# A minibinder against a phenylalanine patch on carbon monoxide dehydrogenase

A phenylalanine is the landmark of this site on carbon monoxide dehydrogenase from an Acidobacteriota bacterium. It sits on a strand just after a glycine-proline loop, near a helical stretch offering threonines, a leucine and an arginine. None of the binders here has been made or assayed; structures and outcomes alike are computed.

Target sequence: MLVNLTHTLTLATTQQDAWNLLRDTKRLAALIPSVESVTPVDVEKHVARIVERVGPFRLSLKLEVKIVQAVEPSLLQAELSGADSHGQNRLSGTICAELKKASSAGTLLSMDSRVEVTGTLATLGAAPIRRRANELFAQFAERLQGQFSPAGKESSS

Starting binder, 79 residues: DKNIEKLLKKLIKLLKGEEEEREEFLKHFEEFLKDLKEEEEDYDEEEEERRSRDFLRAYFEQNHPEYEEEVEKIFREFQ

The predicted pose of the binder on its target:
Amino acid sequence: MLVNLTHTLTLATTQQDAWNLLRDTKRLAALIPSVESVTPVDVEKHVARIVERVGPFRLSLKLEVKIVQAVEPSLLQAELSGADSHGQNRLSGTICAELKKASSAGTLLSMDSRVEVTGTLATLGAAPIRRRANELFAQFAERLQGQFSPAGKESSS
Amino acid sequence: DKNIEKLLKKLIKLLKGEEEEREEFLKHFEEFLKDLKEEEEDYDEEEEERRSRDFLRAYFEQNHPEYEEEVEKIFREFQ
């Protein structure tokens, strides 16, 4: 079952600063709500352990993430693949992140994801998976924007 | 309808005496049916039945492994 996701958000920072964060795997992973750990296995390859719940199904996923294209400071493409600890679910796909200057002196991040889901989780259909992914992105976006927020510098009054 | 309703009745009976688990099961199945109808413009009855059977089997395999033998027997009866 194929699940397609598109998300955008504006970051109050330069394109280069946003790029540097996206390339900092440890810092980036800390912003993703469902990620328990990330372990490097090669220069551009990591294994992420993800704990999640979609509807009535609990997931403990081990995902291999490989950077397959990096065009600094504008484009980052990753491939992901893996399964849960019991082999009941399998995920594979791609994530494409694009950074562009925004007219308001910020940076626009666009993310497009294509994920193939098989096994128990696929019985739900795409809607609940999309709904949970949107919730996770909203939390990630809030945390990511907080990395560049001037709130600590402008908390006057 | 005749097959899924009978299947559902038998599965609910497995949760007899487990009121909270039965309520949670029915809630998830209701949400599944709602999502199924919203996801497709024209779902025929055969596809809805097939996906409902797949969901019900997966739900019990994940959430009630203690009933594995009973669940397997029930699904064999409704094939």

From binder helix 3, F55 lies against target P56, F57 and L124, with A58, Y59, Q62 and N63 gathered around the proline and phenylalanine. From binder helix 2, H28 meets the same loop, F32 touches target L124, D35 forms a salt bridge with target R131, and E39 hydrogen-bonds to the backbone of target A126.

## The hydrophobic centre

The first candidate, F55I, replaces the ring spanning target P56, F57 and L124. It is inferior by the score to the start. Isoleucine keeps target F57 and L124 but misses P56, and several helix 2 contacts shift. A short, branched side chain probably cannot cover the whole patch.

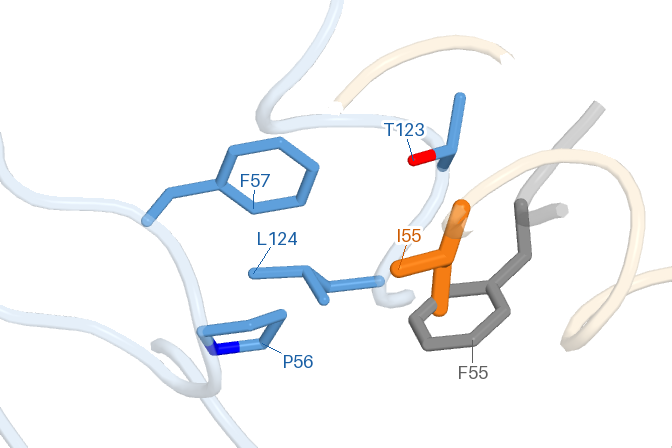
F55I beside target P56, F57 and L124, with the old side chain gray, the new one orange and target residues blue. Here and below, any dashes link polar atoms that lie close in one sampled model; a bond that most other predictions lack is treated as absent in the text.

D54G/F55R/Q62E changes that same ring, an aspartate grazing target T123, and a glutamine that touches target F57 and hydrogen-bonds to the backbone of target R58. By the score it is far inferior, and no reliable pose emerges. Charge in the nonpolar centre is a plausible cause, though the mutations cannot be separated.

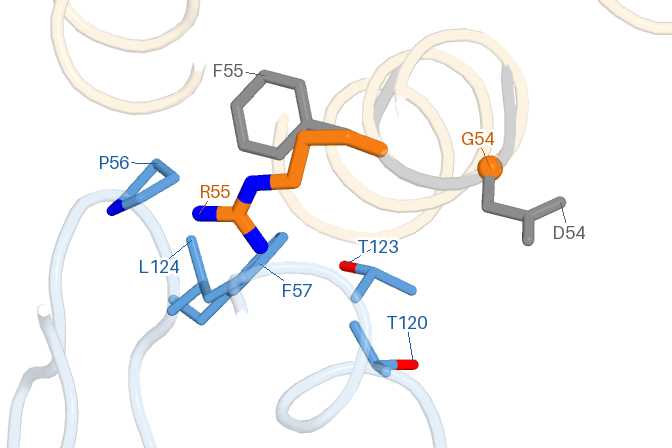
F55R and D54G overlaid on the earlier pose, near target P56, F57, T123 and L124.

In F32M/A58S/Q62Y, the first position originally touches target L124 and the other two target F57. The candidate is inferior by the score. The tyrosine reaches widely, hydrogen-bonding to target D84 and N89, and the serine adds target T120. However, the methionine leaves target L124 and binder F55 loses target F57, so gains at the rim may not repay losses at the centre.

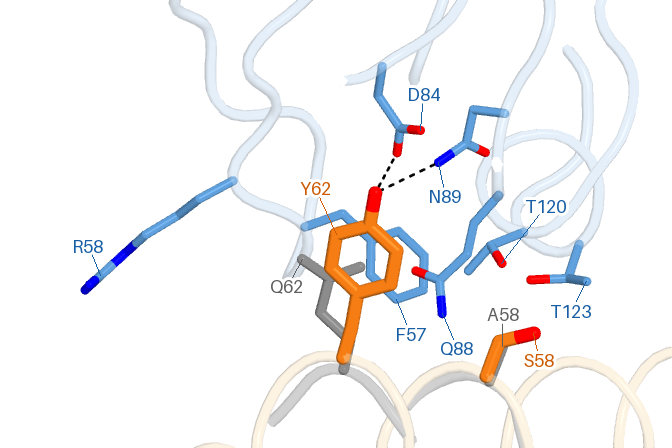
Q62Y and A58S among target F57, D84, Q88, N89 and T120.

F32L alone swaps the ring on target L124 for a smaller aliphatic group. This too proves inferior by the score. Leucine still reaches target L124, but binder D35 loses target P128 and binder E39 loses its backbone hydrogen bond. Perhaps the larger ring helps seat helix 2.

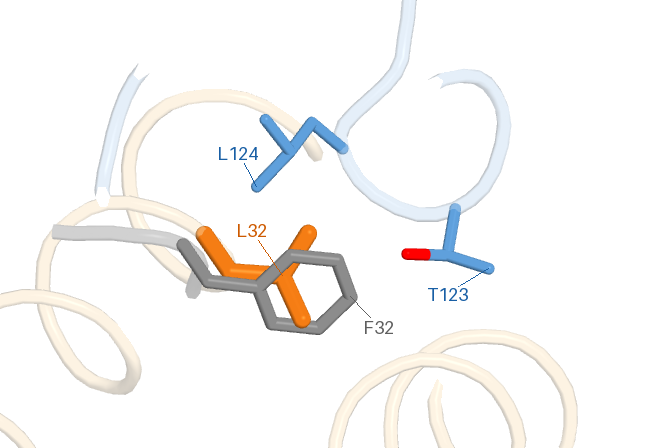
F32L next to target T123 and L124.

## Around the glycine-proline loop and the strand

H28F/F32L/A58R alters the histidine on target G55 and P56, the ring on target L124 and the alanine on target F57. The result is far inferior by the score, with no dependable placement. F32L is already unfavorable alone, and arginine may add crowding where a methyl group fitted.

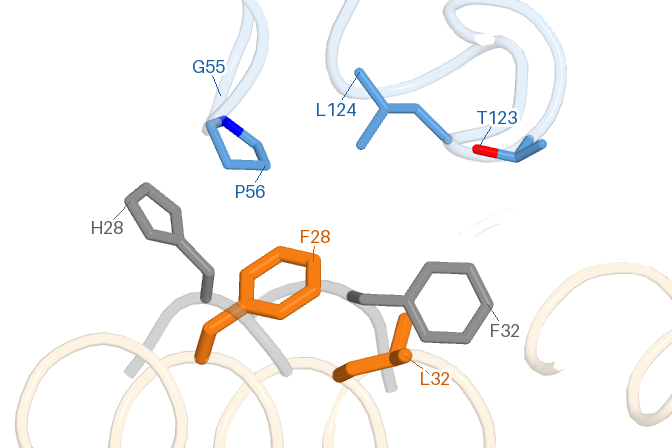
H28F and F32L superposed on the earlier pose, with target G55, P56 and L124.

E24D/H28L/D54N replaces the same histidine and two acids that only brush target R53 and T123, respectively. It comes out far inferior by the score, leaving the start as the running best. The pose is uncertain, so losing the histidine's fit against the loop is only a possible explanation.

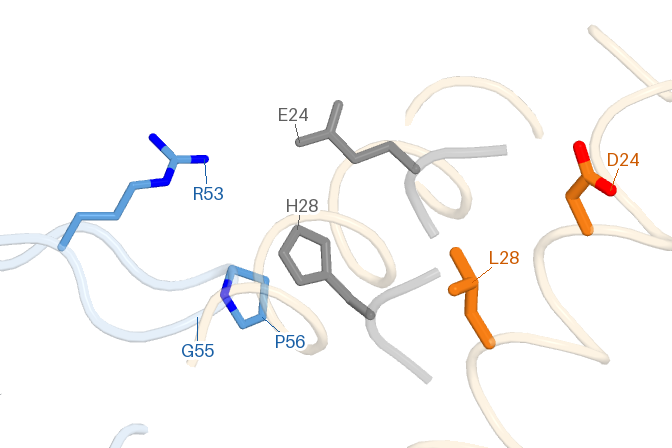
H28L and E24D on the earlier pose, beside target R53, G55 and P56.

Q62V removes the glutamine that rests on target F57 and bonds to the backbone of target R58. It is superior by the score and becomes the running best. Valine gives up the hydrogen bond but keeps target F57, and both it and binder A58 now touch target T120. A compact nonpolar group seems to suit the space between ring and threonine.

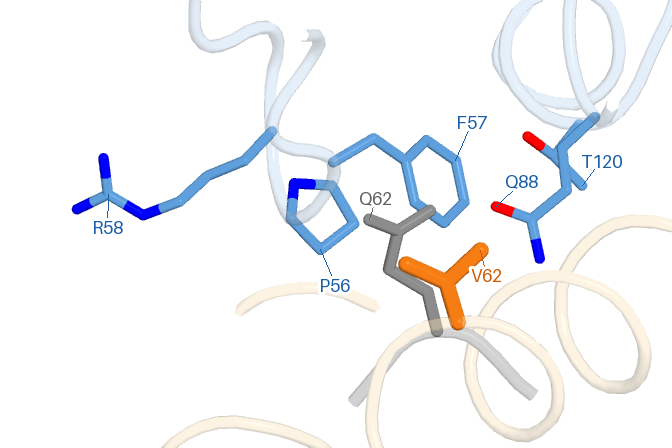
Q62V with target F57, R58 and T120.

On this background comes E24D/H28W/F32L. Binder E24 has no steady partner, H28 covers target G55 and P56, and F32 now just skims target T123 and L124. The score makes the candidate far inferior. Tryptophan keeps the loop contacts and leucine meets target L124, while binder A58 loses target F57. These modest changes do not explain so large a drop.

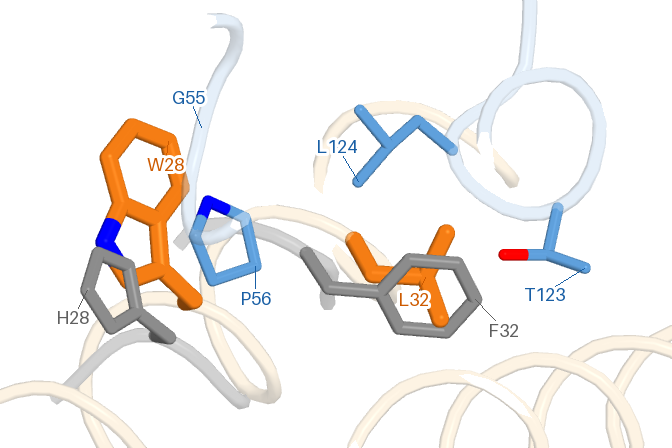
H28W and F32L facing target G55, P56, T123 and L124.

## The helix 3 face and the acidic edge

R51L/D54G/Y59W changes an arginine lightly touching target T123 to G125, an aspartate now resting on target T123, and the tyrosine on target P56. It is far inferior by the score and cannot be placed with confidence. Glycine may weaken the helix, or tryptophan may be too bulky beside the proline.

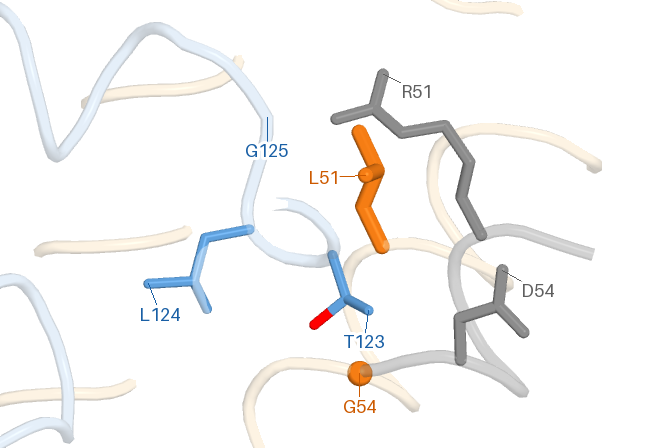
R51L and D54G near target T123, L124 and G125.

F32M/D54N/F55D takes away a light contact with target T123 and L124, the aspartate on target T123, and the central ring. Far inferior by the score, it has no trustworthy pose. The likeliest burden is a carboxylate facing nonpolar residues, although nothing here isolates it.

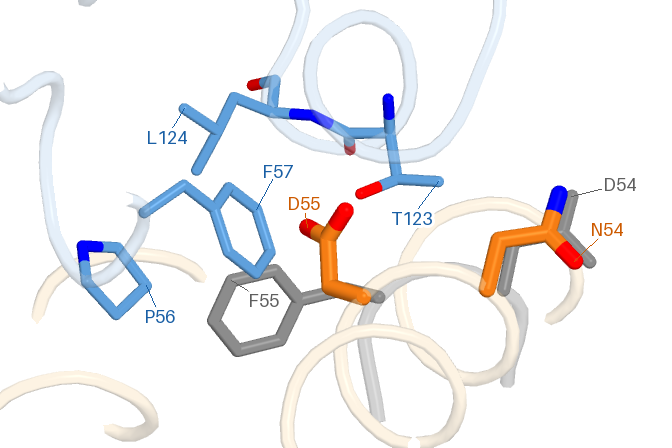
F55D and D54N laid over the earlier pose, with target P56, F57, T123 and L124.

F55L changes only the ring that bridges target P56, F57 and L124. By the score the candidate is far inferior, and its position on the target is unresolved. Together with F55I, this suggests that hydrophobicity is not enough and that the ring's breadth matters.

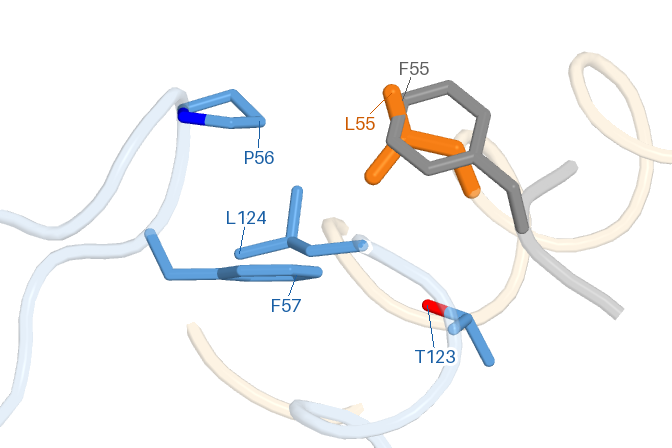
F55L against target P56, F57 and L124.

E24F/D35F/E39D alters three helix 2 acids. Binder E24 has no lasting contact, D35 touches target P128 and pairs with target R131, and E39 here only grazes target A126 and A127. The outcome is far inferior by the score, without a convincing pose. Phenylalanine cannot form the salt bridge, which may be part of the cost.

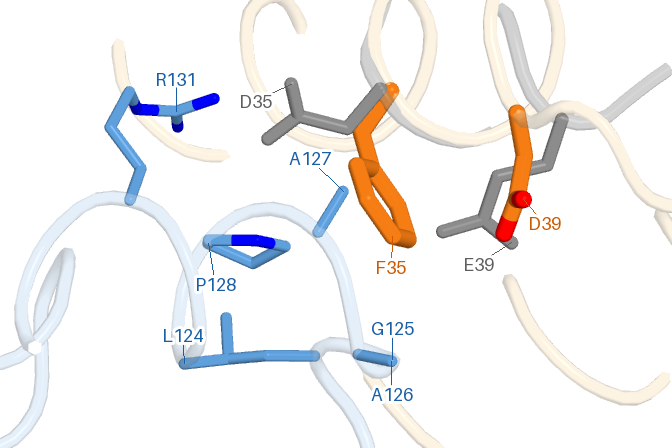
D35F and E39D on the earlier pose, near target A126, A127, P128 and R131.

## The rim and the supporting scaffold

E18K/N63L/F75L combines mutations at two noncontacting positions, in a loop and helix 4, with replacement of the asparagine bonded to the backbone of target P56. It is superior by the score, and all three join Q62V in the running best. Binder L63 only brushes target P56, while binder H28 loses target G55 and binder A58 loses target F57. The contacts do not account for the gain, and no single mutation can claim it.

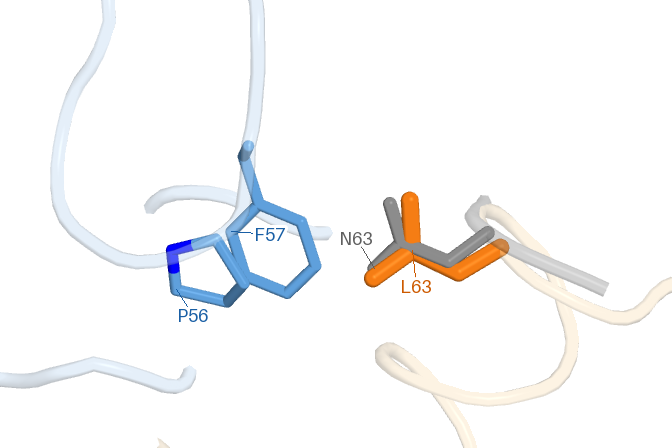
N63L beside target P56 and F57.

L8G/D42N/E48F affects helix 1, a loop and helix 3, at positions with no steady target partner. The score is about level, so the mutations are not kept. The new residues also stay off the target, and binder H28 regains target G55 without evident benefit.

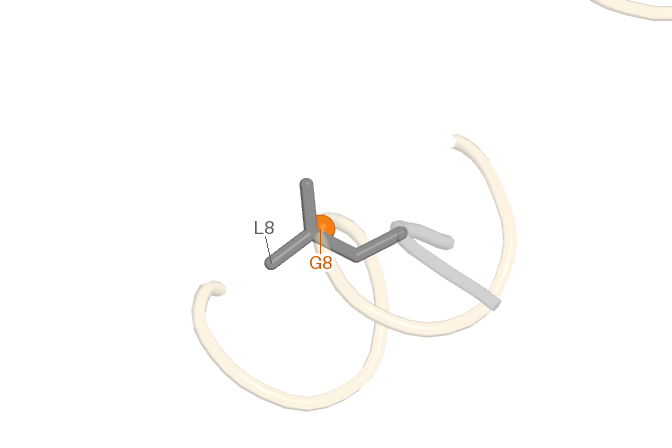
L8G, with no target residue near enough to draw.

E61A trims a helix 3 glutamate that just reaches target T120. The score is essentially unchanged and the running best stands. Alanine makes no steady contact, suggesting that the original touch contributes little.

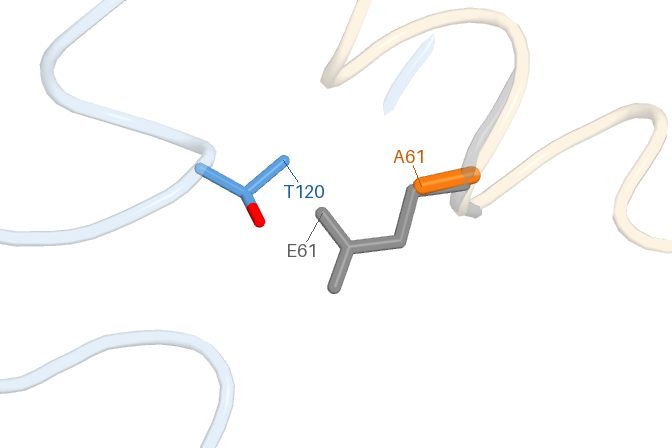
E61A near target T120.

V62Y puts a large ring in place of the valine on target F57 and T120. This is inferior by the score. Tyrosine restores the hydrogen bond to the backbone of target R58 but leaves target T120, and binder F55 loses target F57. That central contact also vanishes in the earlier candidate with tyrosine here, so its bulk may disturb neighbouring packing.

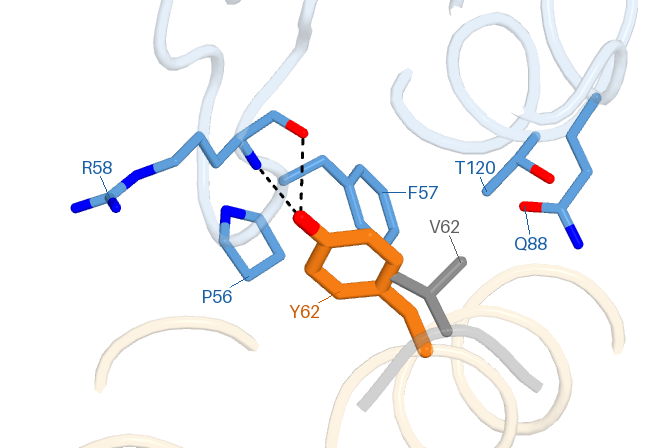
V62Y among target P56, F57, R58 and T120.

## The two flanks and helix 1

H28Y/E39I/Y59P replaces two residues on target P56, plus the glutamate that in the running best touches target G125 and bonds to the backbone of target A126. It is far inferior by the score, and no pose is secure. Proline probably distorts helix 3, and an isoleucine side chain cannot accept the hydrogen bond.

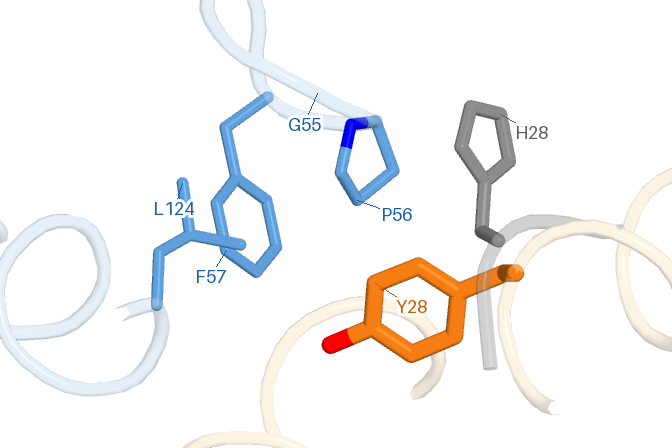
H28Y overlaid on the earlier pose, with target G55, P56 and F57.

I12A shortens a helix 1 residue with no regular target contact. The candidate is on a par with the running best and is not carried forward. Alanine likewise stays clear of the target, and the modelled fold apparently tolerates it.

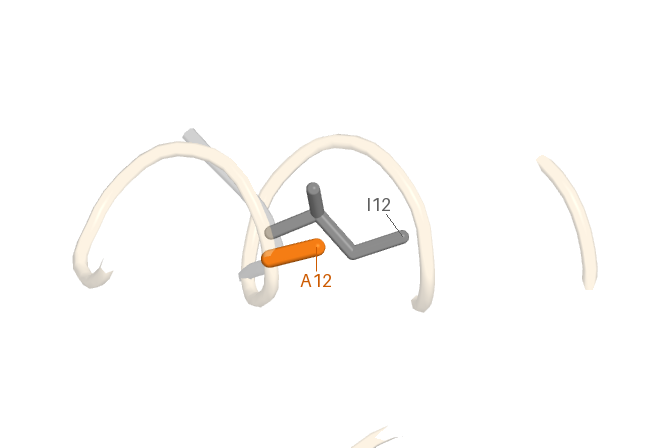
I12A, with no target residue within drawing range.

D35E/R51I/A58R changes the aspartate on target P128 and R131, the arginine skimming target T123 to G125, and the alanine now against target T120 and T123. By the score it is far inferior, with no reliable placement. The new arginine may not fit beside the threonines, or the longer acid may misalign the salt bridge.

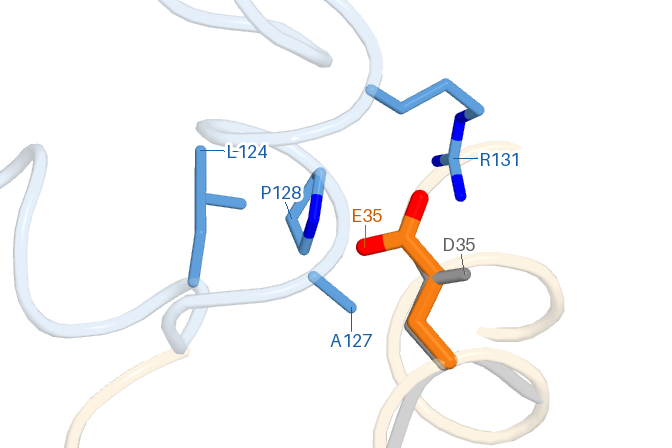
D35E superposed on the earlier pose, near target A127, P128 and R131.

## The assembled interface

The overall best design carries E18K/Q62V/N63L/F75L. It is far superior to the start by the score, and its interface is predicted with confidence.

Final sequence: DKNIEKLLKKLIKLLKGKEEEREEFLKHFEEFLKDLKEEEEDYDEEEEERRSRDFLRAYFEVLHPEYEEEVEKILREFQ

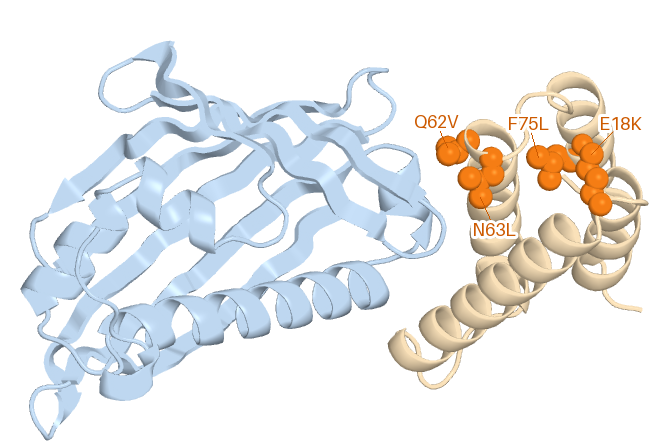
The final complex, with the target pale blue, the binder pale orange and side chains that differ from the start as orange spheres.

The predictions favor a phenylalanine at binder position 55, spanning target P56, F57 and L124, and another at 32 against target L124. At binder position 62 they prefer compact valine, touching target F57 and T120, to glutamine or tyrosine, even though both of those can hydrogen-bond to the target. Single mutations support each of these preferences.

The other contacts are supported less directly, because they change only in combinations. The favored design keeps binder H28 and Y59 on target P56, and a small alanine at 58 against target T120 and T123. Its polar anchors are binder D35, paired with target R131, and binder E39, bonded to the backbone of target A126. The hydrogen bond from binder position 63 appears dispensable.

For predicted binding, avoid aliphatic replacements for the two interface phenylalanines and a bulky ring at 62. More tentatively, avoid charge at 55, arginine at 58, and glycine or proline in helix 3.